# Replacements in a minibinder against a bacterial PilT domain-containing protein

The target is a bacterial PilT domain-containing protein.

Target sequence: MELTQPLILLDTNIVLYFLGGRLANPLASGQYLVSVITEIELLSYPNLRPDEETQIIDFLNKISVVSIDSDIKKLTISLRKQYKLRLPDAIIAATAQSLNATLLTNDVRLTNLTEINIQTVQLK

Starting binder sequence: MKTAEEVAKELAAEYGFEYSPDPSGAGPRTLVIDEEDEDNYYFWAFYEENGKRILEALEVPKSDLQ

Computed backbone of the complex, before any changes:
Amino acid sequence: MELTQPLILLDTNIVLYFLGGRLANPLASGQYLVSVITEIELLSYPNLRPDEETQIIDFLNKISVVSIDSDIKKLTISLRKQYKLRLPDAIIAATAQSLNATLLTNDVRLTNLTEINIQTVQLK
Amino acid sequence: MKTAEEVAKELAAEYGFEYSPDPSGAGPRTLVIDEEDEDNYYFWAFYEENGKRILEALEVPKSDLQ
Repeated sequence: MELTQPLILLDTNIVLYFLGGRLANPLASGQYLVSVITEIELLSYPNLRPDEETQIIDFLNKISVVSIDSDIKKLTISLRKQYKLRLPDAIIAATAQSLNATLLTNDVRLTNLTEINIQTVQLK
Repeated sequence: MKTAEEVAKELAAEYGFEYSPDPSGAGPRTLVIDEEDEDNYYFWAFYEENGKRILEALEVPKSDLQ
């Protein structure tokens, strides 16, 4: 184990900003992952251009895509009860909680969660 | 004084990575330049460890590379 880095989970919109070159600052040092929910949302985005889809597939093939296991399911249920989150948001937040990862998101509804370290990004 | 590209190639060689100027189409074990400011180089590393594909962002102070 030559490098020890924090884990950072990207929400769906942050991936789009990253691929679109819209982040004002470099990504923080760490290892980056996405939820399987983000994979589904990216690939089902309405009016996706073929070049955008190719870029998304290429990116997803080079990053860890985290499946929903029993622990993430339990945490999703708890977060939905406590915060009244939409199901995709709760799954993404629960994934971050399960991994003890920082969730990178600009969604104000997620920034109020206390169980998860949340960071926002500046856009260009 | 070394260019950012020269630094990236040297770091890639040190860690057993290939270098790419662009994340698009980069291979499975590749170091890519993200950005540079006055004090730091910023890289992305794509690699696989224990069957997991990893994207890692790295901040390397220029003072560490003098």

All structures and binding effects described here are computed predictions, not measurements.

## Y15H, W44R and A57S

Is the effect of the binder replacements Y15H, W44R and A57S on affinity positive, negative, or null?

Prediction: Negative. In the parent (the best design so far, here the start), W44 packs against target F18 and A57 against target L27 and Y32, while Y15 has no stable contact. The variant cannot be placed reliably, perhaps because polar groups suit this hydrophobic patch poorly. The parent stays.

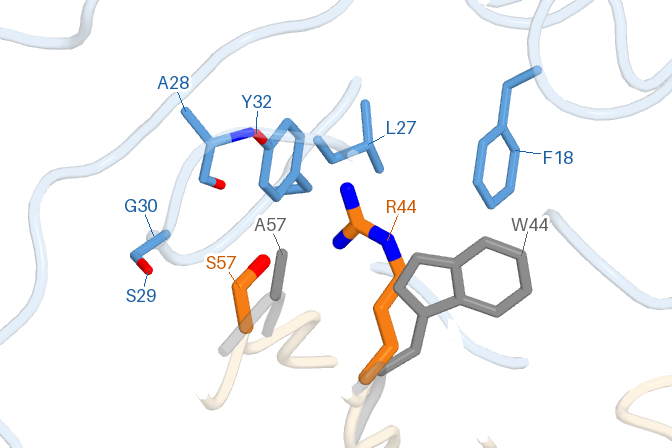
A57S and W44R overlaid on the parent's pose near target F18, L27 and Y32, with old side chains gray, new ones orange and target residues blue. These views use one predicted model apiece and draw its polar contacts as dashes; the discussion ignores those that don't recur across predictions.

## A26W and E56Q

In which direction do A26W and E56Q shift affinity?

Prediction: Neither; affinity is likely about unchanged. Loop residue W26 rests against target K62, which alanine only grazes. Q56 trades packing against target Q31 for hydrogen bonds to Q31 and the G30 backbone, and reaches target L3. Lost packing at binder L55 and A57 may offset these gains. Neither replacement is kept.

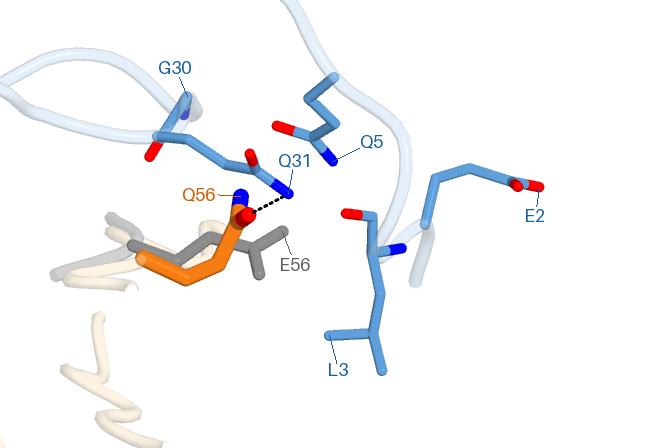
E56Q beside target L3, G30 and Q31.

## K52Y, R53F and I54T

Is the interaction likely to be reinforced by K52Y, R53F and I54T?

Prediction: No, likely undermined. In the parent's fourth strand, K52 brushes target S64, R53 hydrogen-bonds to the target N61 backbone, and I54 contacts target Q31. Phenylalanine cannot make arginine's side-chain bond and threonine offers less nonpolar surface, but the variant's placement is too uncertain to assign blame. The parent stays.

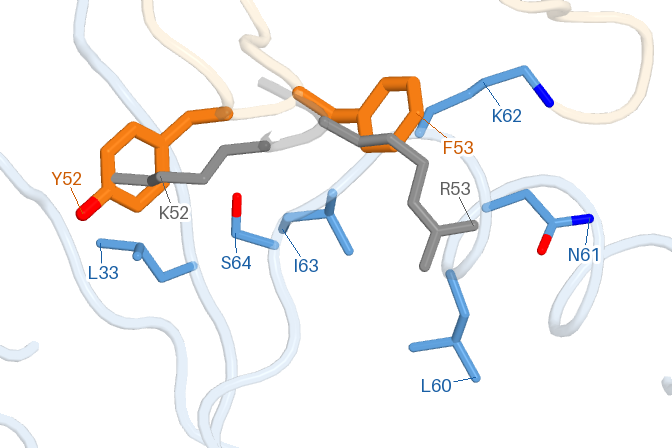
R53F and K52Y near target N61 through S64.

## Y42A and A57I

Is the effect of Y42A with A57I on affinity positive, negative, or null?

Prediction: Negative. Y42A removes the third-strand ring that lies against target P26, while A57I adds bulk where alanine meets target L27 and Y32. No dependable complex emerges, and either lost packing or crowding could be responsible. Both are dropped.

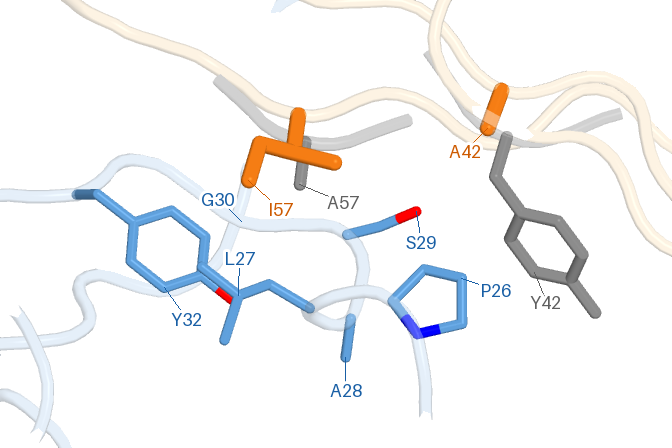
A57I and Y42A with target P26, L27 and Y32.

## E56V and A57V

Which way do E56V and A57V move affinity?

Prediction: Downward; affinity likely drops. In the parent, E56 lies against target Q31 and A57 pairs with target G30, backbone to backbone. Valine generally suits strands, but its branching may hinder this close approach. The variant's binding mode is unresolved, and the parent stays.

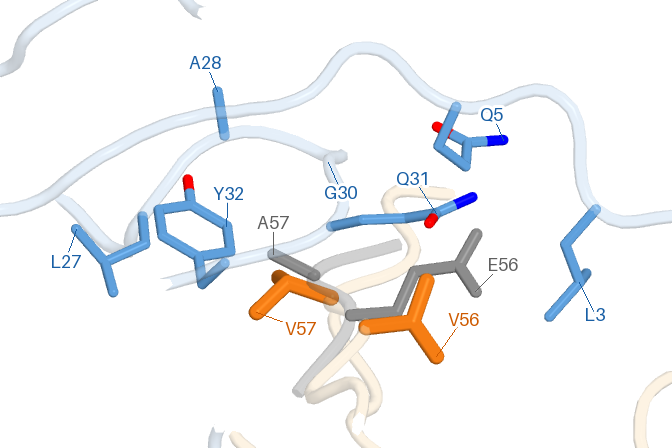
A57V and E56V near target L27, G30, Q31 and Y32.

## W44V and A57L

Are W44V and A57L likely to reinforce the interaction?

Prediction: No, likely to undermine it. Valine removes the ring that meets target F18, and leucine enlarges the side chain facing target L27 and Y32. Moving bulk between these strands apparently fails to preserve the fit, though there is no trustworthy pose to inspect. Neither is kept.

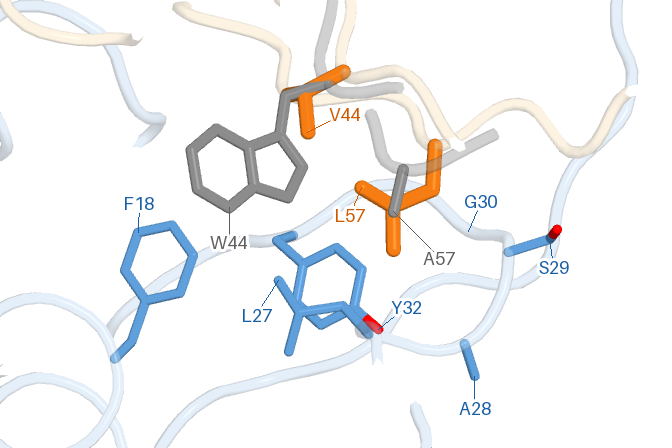
A57L and W44V overlaid on the parent's pose near target F18, L27 and Y32.

## E59L

Is the effect of E59L on affinity positive, negative, or null?

Prediction: Negative. Binder E59, on the fourth strand, hydrogen-bonds to target S29 through its backbone. Leucine could do the same, so the contacts explain neither the decline nor the variant's uncertain placement. Glutamate stays.

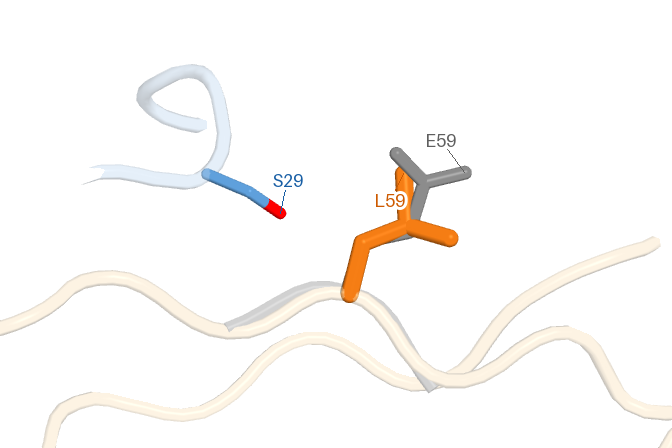
E59L beside target S29.

## L55W

In which direction does L55W shift affinity?

Prediction: Downward; affinity likely falls. Binder L55 pairs with the backbone of target Y32 and nestles among target Y32, F59 and I63. Tryptophan is also hydrophobic, but yields no reliable complex, suggesting that it is too large for this pocket. Leucine stays.

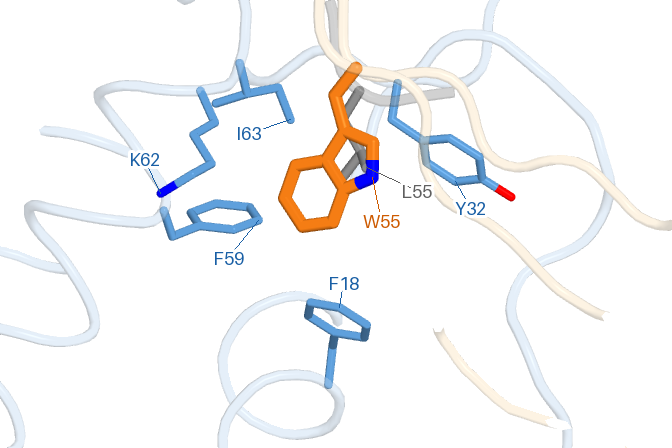
L55W among target F18, Y32, F59 and I63.

## G25D and E56Q

Is the interaction likely to be reinforced by G25D and E56Q?

Prediction: No, likely left much as is. Q56 again adds hydrogen bonds to target G30 and Q31. However, the binder loop loses its backbone bonds from position 25 to target D58 and from P23 to target K62, and some strand packing disappears. Gains and losses may cancel, and the parent stays.

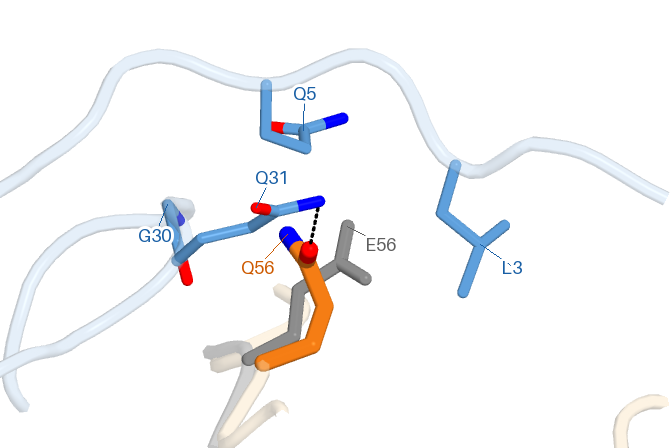
E56Q with target L3, Q5, G30 and Q31.

## E35Q

Is the effect of E35Q on affinity positive, negative, or null?

Prediction: Positive. On the binder's second strand, E35 only leans against target P26. Glutamine keeps that contact, adds packing against target N25, and hydrogen-bonds to the backbone of target A24 and N25. Unlike a carboxylate, its amide can donate to backbone carbonyls, which probably explains the gain. This variant becomes the parent.

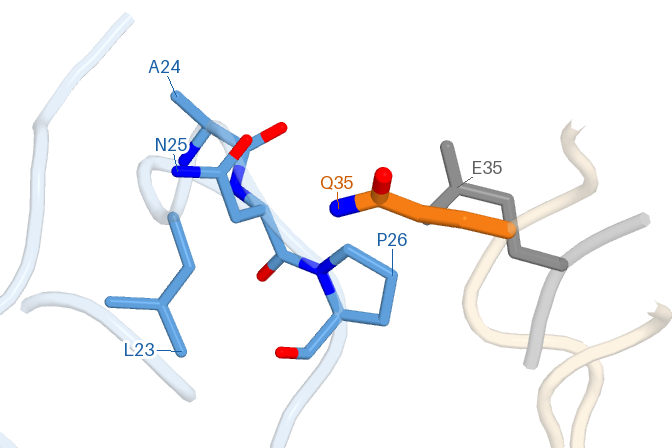
E35Q beside target A24, N25 and P26.

## A26L and K52Q

Which way do A26L and K52Q move affinity?

Prediction: Downward; affinity likely drops. In this parent, the A26 backbone hydrogen-bonds to target K62, whereas leucine merely packs there. Q52 loses lysine's faint contact with target S64, and binder D34 loses its hold on target P26 and L27. These losses may outweigh the new packing. Neither replacement is kept.

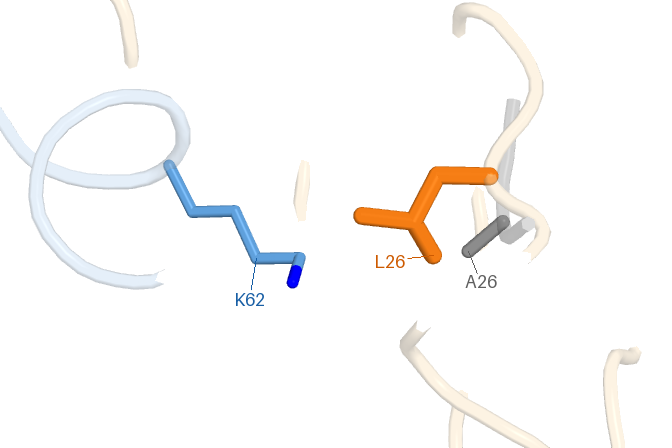
A26L near target K62, with the parent overlaid on the variant's pose.

## R53K and L58F

Are R53K and L58F likely to reinforce the interaction?

Prediction: Yes, it is likely reinforced. K53 preserves arginine's packing along target N61 through I63 and its backbone pairing with target S64, but bonds to the target backbone at N61 instead of L60. F58, like leucine, only skims target S29, and binder E59 loses its bond there. These small shifts do not clearly explain the gain. Both replacements enter the parent.

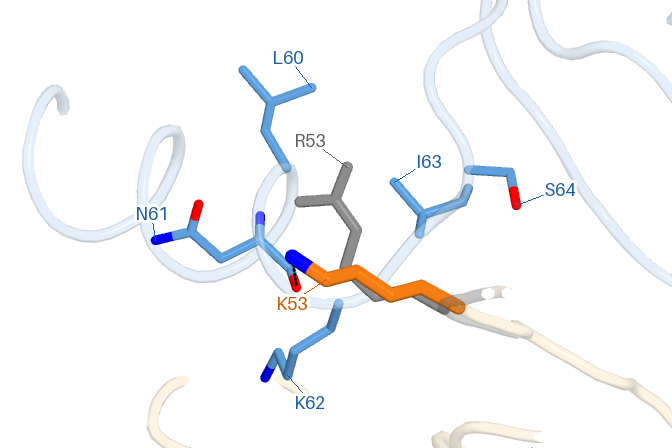
R53K alongside target L60 through S64.

## S24P, K53Y and E56D

Is the effect of S24P, K53Y and E56D on affinity positive, negative, or null?

Prediction: Strongly negative. Proline constrains a loop that grazes target Q55, tyrosine replaces the flexible lysine bonded to target N61, and aspartate shortens the side chain lying against target Q31. Any of these could contribute, as the variant has no credible bound arrangement to examine. The parent stays.

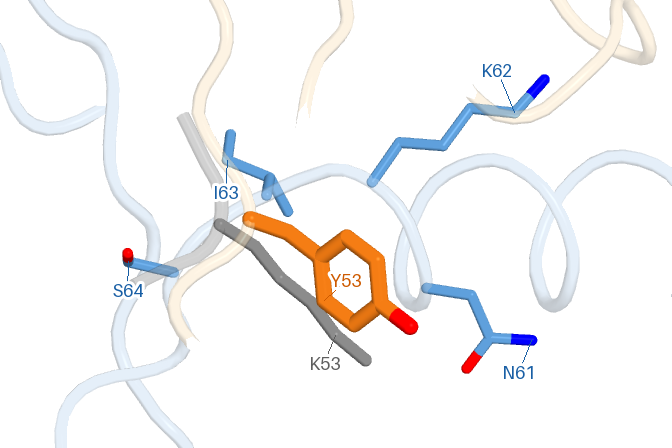
K53Y near target N61 through S64.

## A26Q and P28E

In which direction do A26Q and P28E shift affinity?

Prediction: Neither; affinity likely stays about the same. Binder position 26 loses its backbone bond to target K62, and position 28 makes no lasting contact before or after. Binder Q35 also lets go of target N25, so the contacts do not explain the even result. Neither loop replacement is kept.

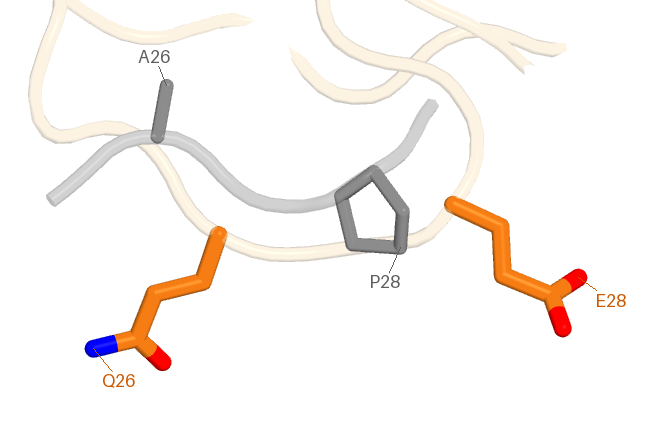
A26Q and P28E, with the parent overlaid on the variant's pose.

## K53M and L55R

Is the interaction likely to be reinforced by K53M and L55R?

Prediction: No, likely severely undermined. Methionine cannot donate lysine's hydrogen bond to target N61, and arginine brings a charge where leucine sits among target F18, Y32, F59 and I63. Burying that charge is plausibly costly, but the replacements come together and the pose is unresolved. Both are dropped.

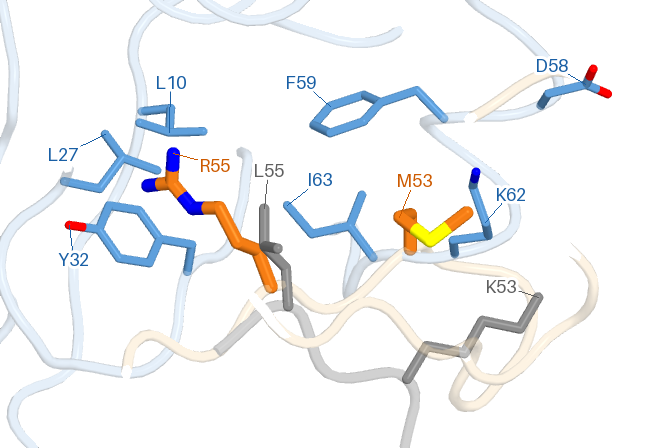
L55R and K53M overlaid on the parent's pose near target Y32, F59, K62 and I63.

## P28E, Q35V and K53D

Is the effect of P28E, Q35V and K53D on affinity positive, negative, or null?

Prediction: Strongly negative. Valine lacks the amide that bonds to target A24 and N25, and aspartate cannot donate to the target N61 backbone. Binder P28 has no stable contact to lose, so the missing donors seem the likelier cause, although the variant cannot be positioned with confidence. The parent stays.

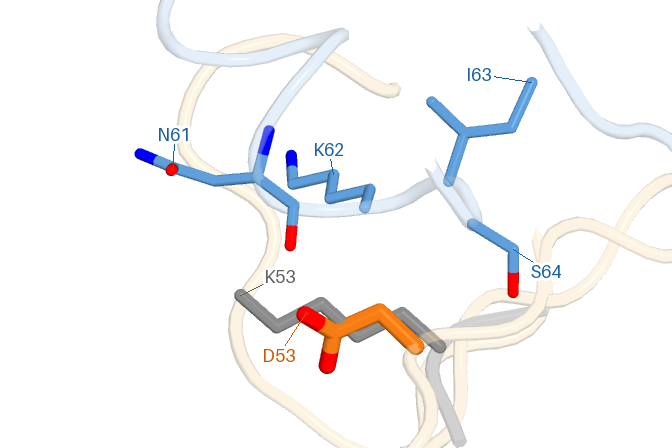
K53D beside target N61 through S64.

## P28R, W44F and K53R

Which way do P28R, W44F and K53R move affinity?

Prediction: Upward; affinity likely rises. R28 comes into faint contact with target N61 and K62, F44 retains tryptophan's packing against target F18 and L27, and R53 keeps lysine's contacts. The smaller ring may fit better, but such similar contacts single out no replacement. All three enter the parent.

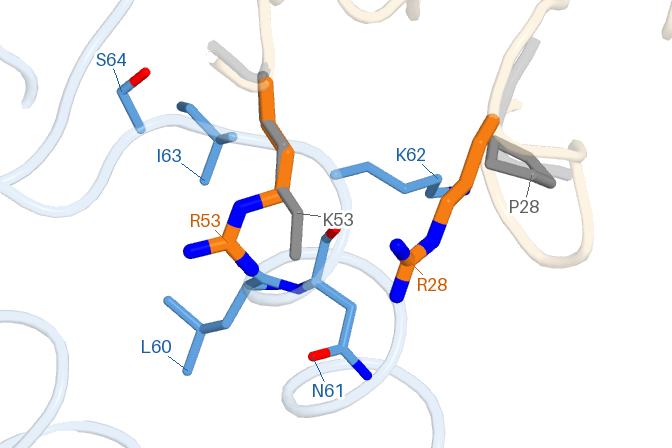
K53R and P28R near target L60 through S64.

## Y42W and E56Y

Are Y42W and E56Y likely to reinforce the interaction?

Prediction: No, it is likely greatly undermined. In the parent, Y42 rests against target P26 and E56 against target Q31. Larger aromatic side chains may crowd either site, though no convincing pose is available to confirm this. The parent stays.

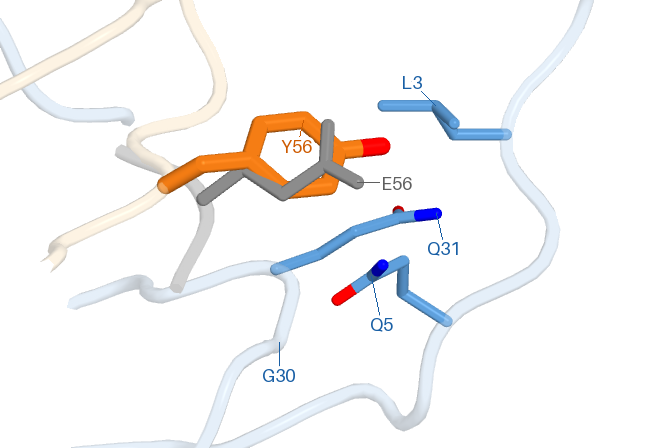
E56Y near target L3, Q5, G30 and Q31.

## What the target asks of a binder

The best design overall carries P28R, E35Q, W44F and L58F, with position 53 back at arginine. It is predicted to bind far better than the start, and its interface is modelled with confidence.

Final binder sequence: MKTAEEVAKELAAEYGFEYSPDPSGAGRRTLVIDQEDEDNYYFFAFYEENGKRILEAFEVPKSDLQ

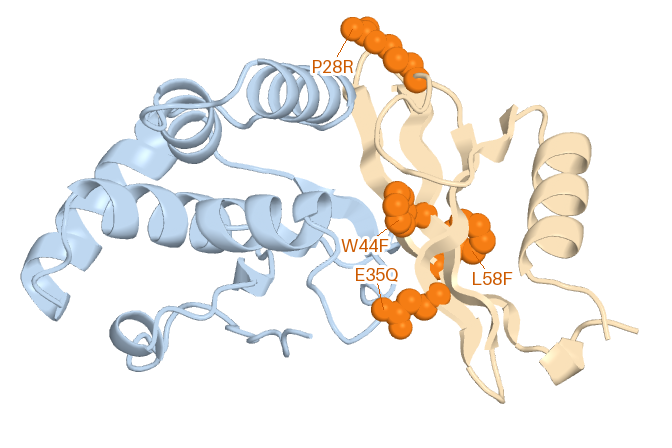
The final complex, with the target pale blue, the binder pale orange and side chains that differ from the start as orange spheres.

The predictions favor a binder strand whose positions 53, 55 and 57 pair with the backbone of target S64, Y32 and G30. They favor a long, positive hydrogen-bond donor at 53 (arginine or lysine), leucine at 55 for the hydrophobic pocket, and alanine at 57. Beside that strand, they favor phenylalanine or tryptophan at 44 against target F18 and L27, and tyrosine at 42 against target P26. Glutamine at 35, bonding to the backbone of target A24 and N25, provides the only predicted gain isolated to one replacement.

The predictions disfavor tryptophan at binder position 55 and leucine at 59, each tested alone. They also disfavor variants with a larger residue at 57, a nonaromatic one at 44, arginine at 55, or an aromatic, acidic or methionine side chain at 53, as well as Y42W paired with E56Y. These come only in combinations, so their individual costs remain inferences.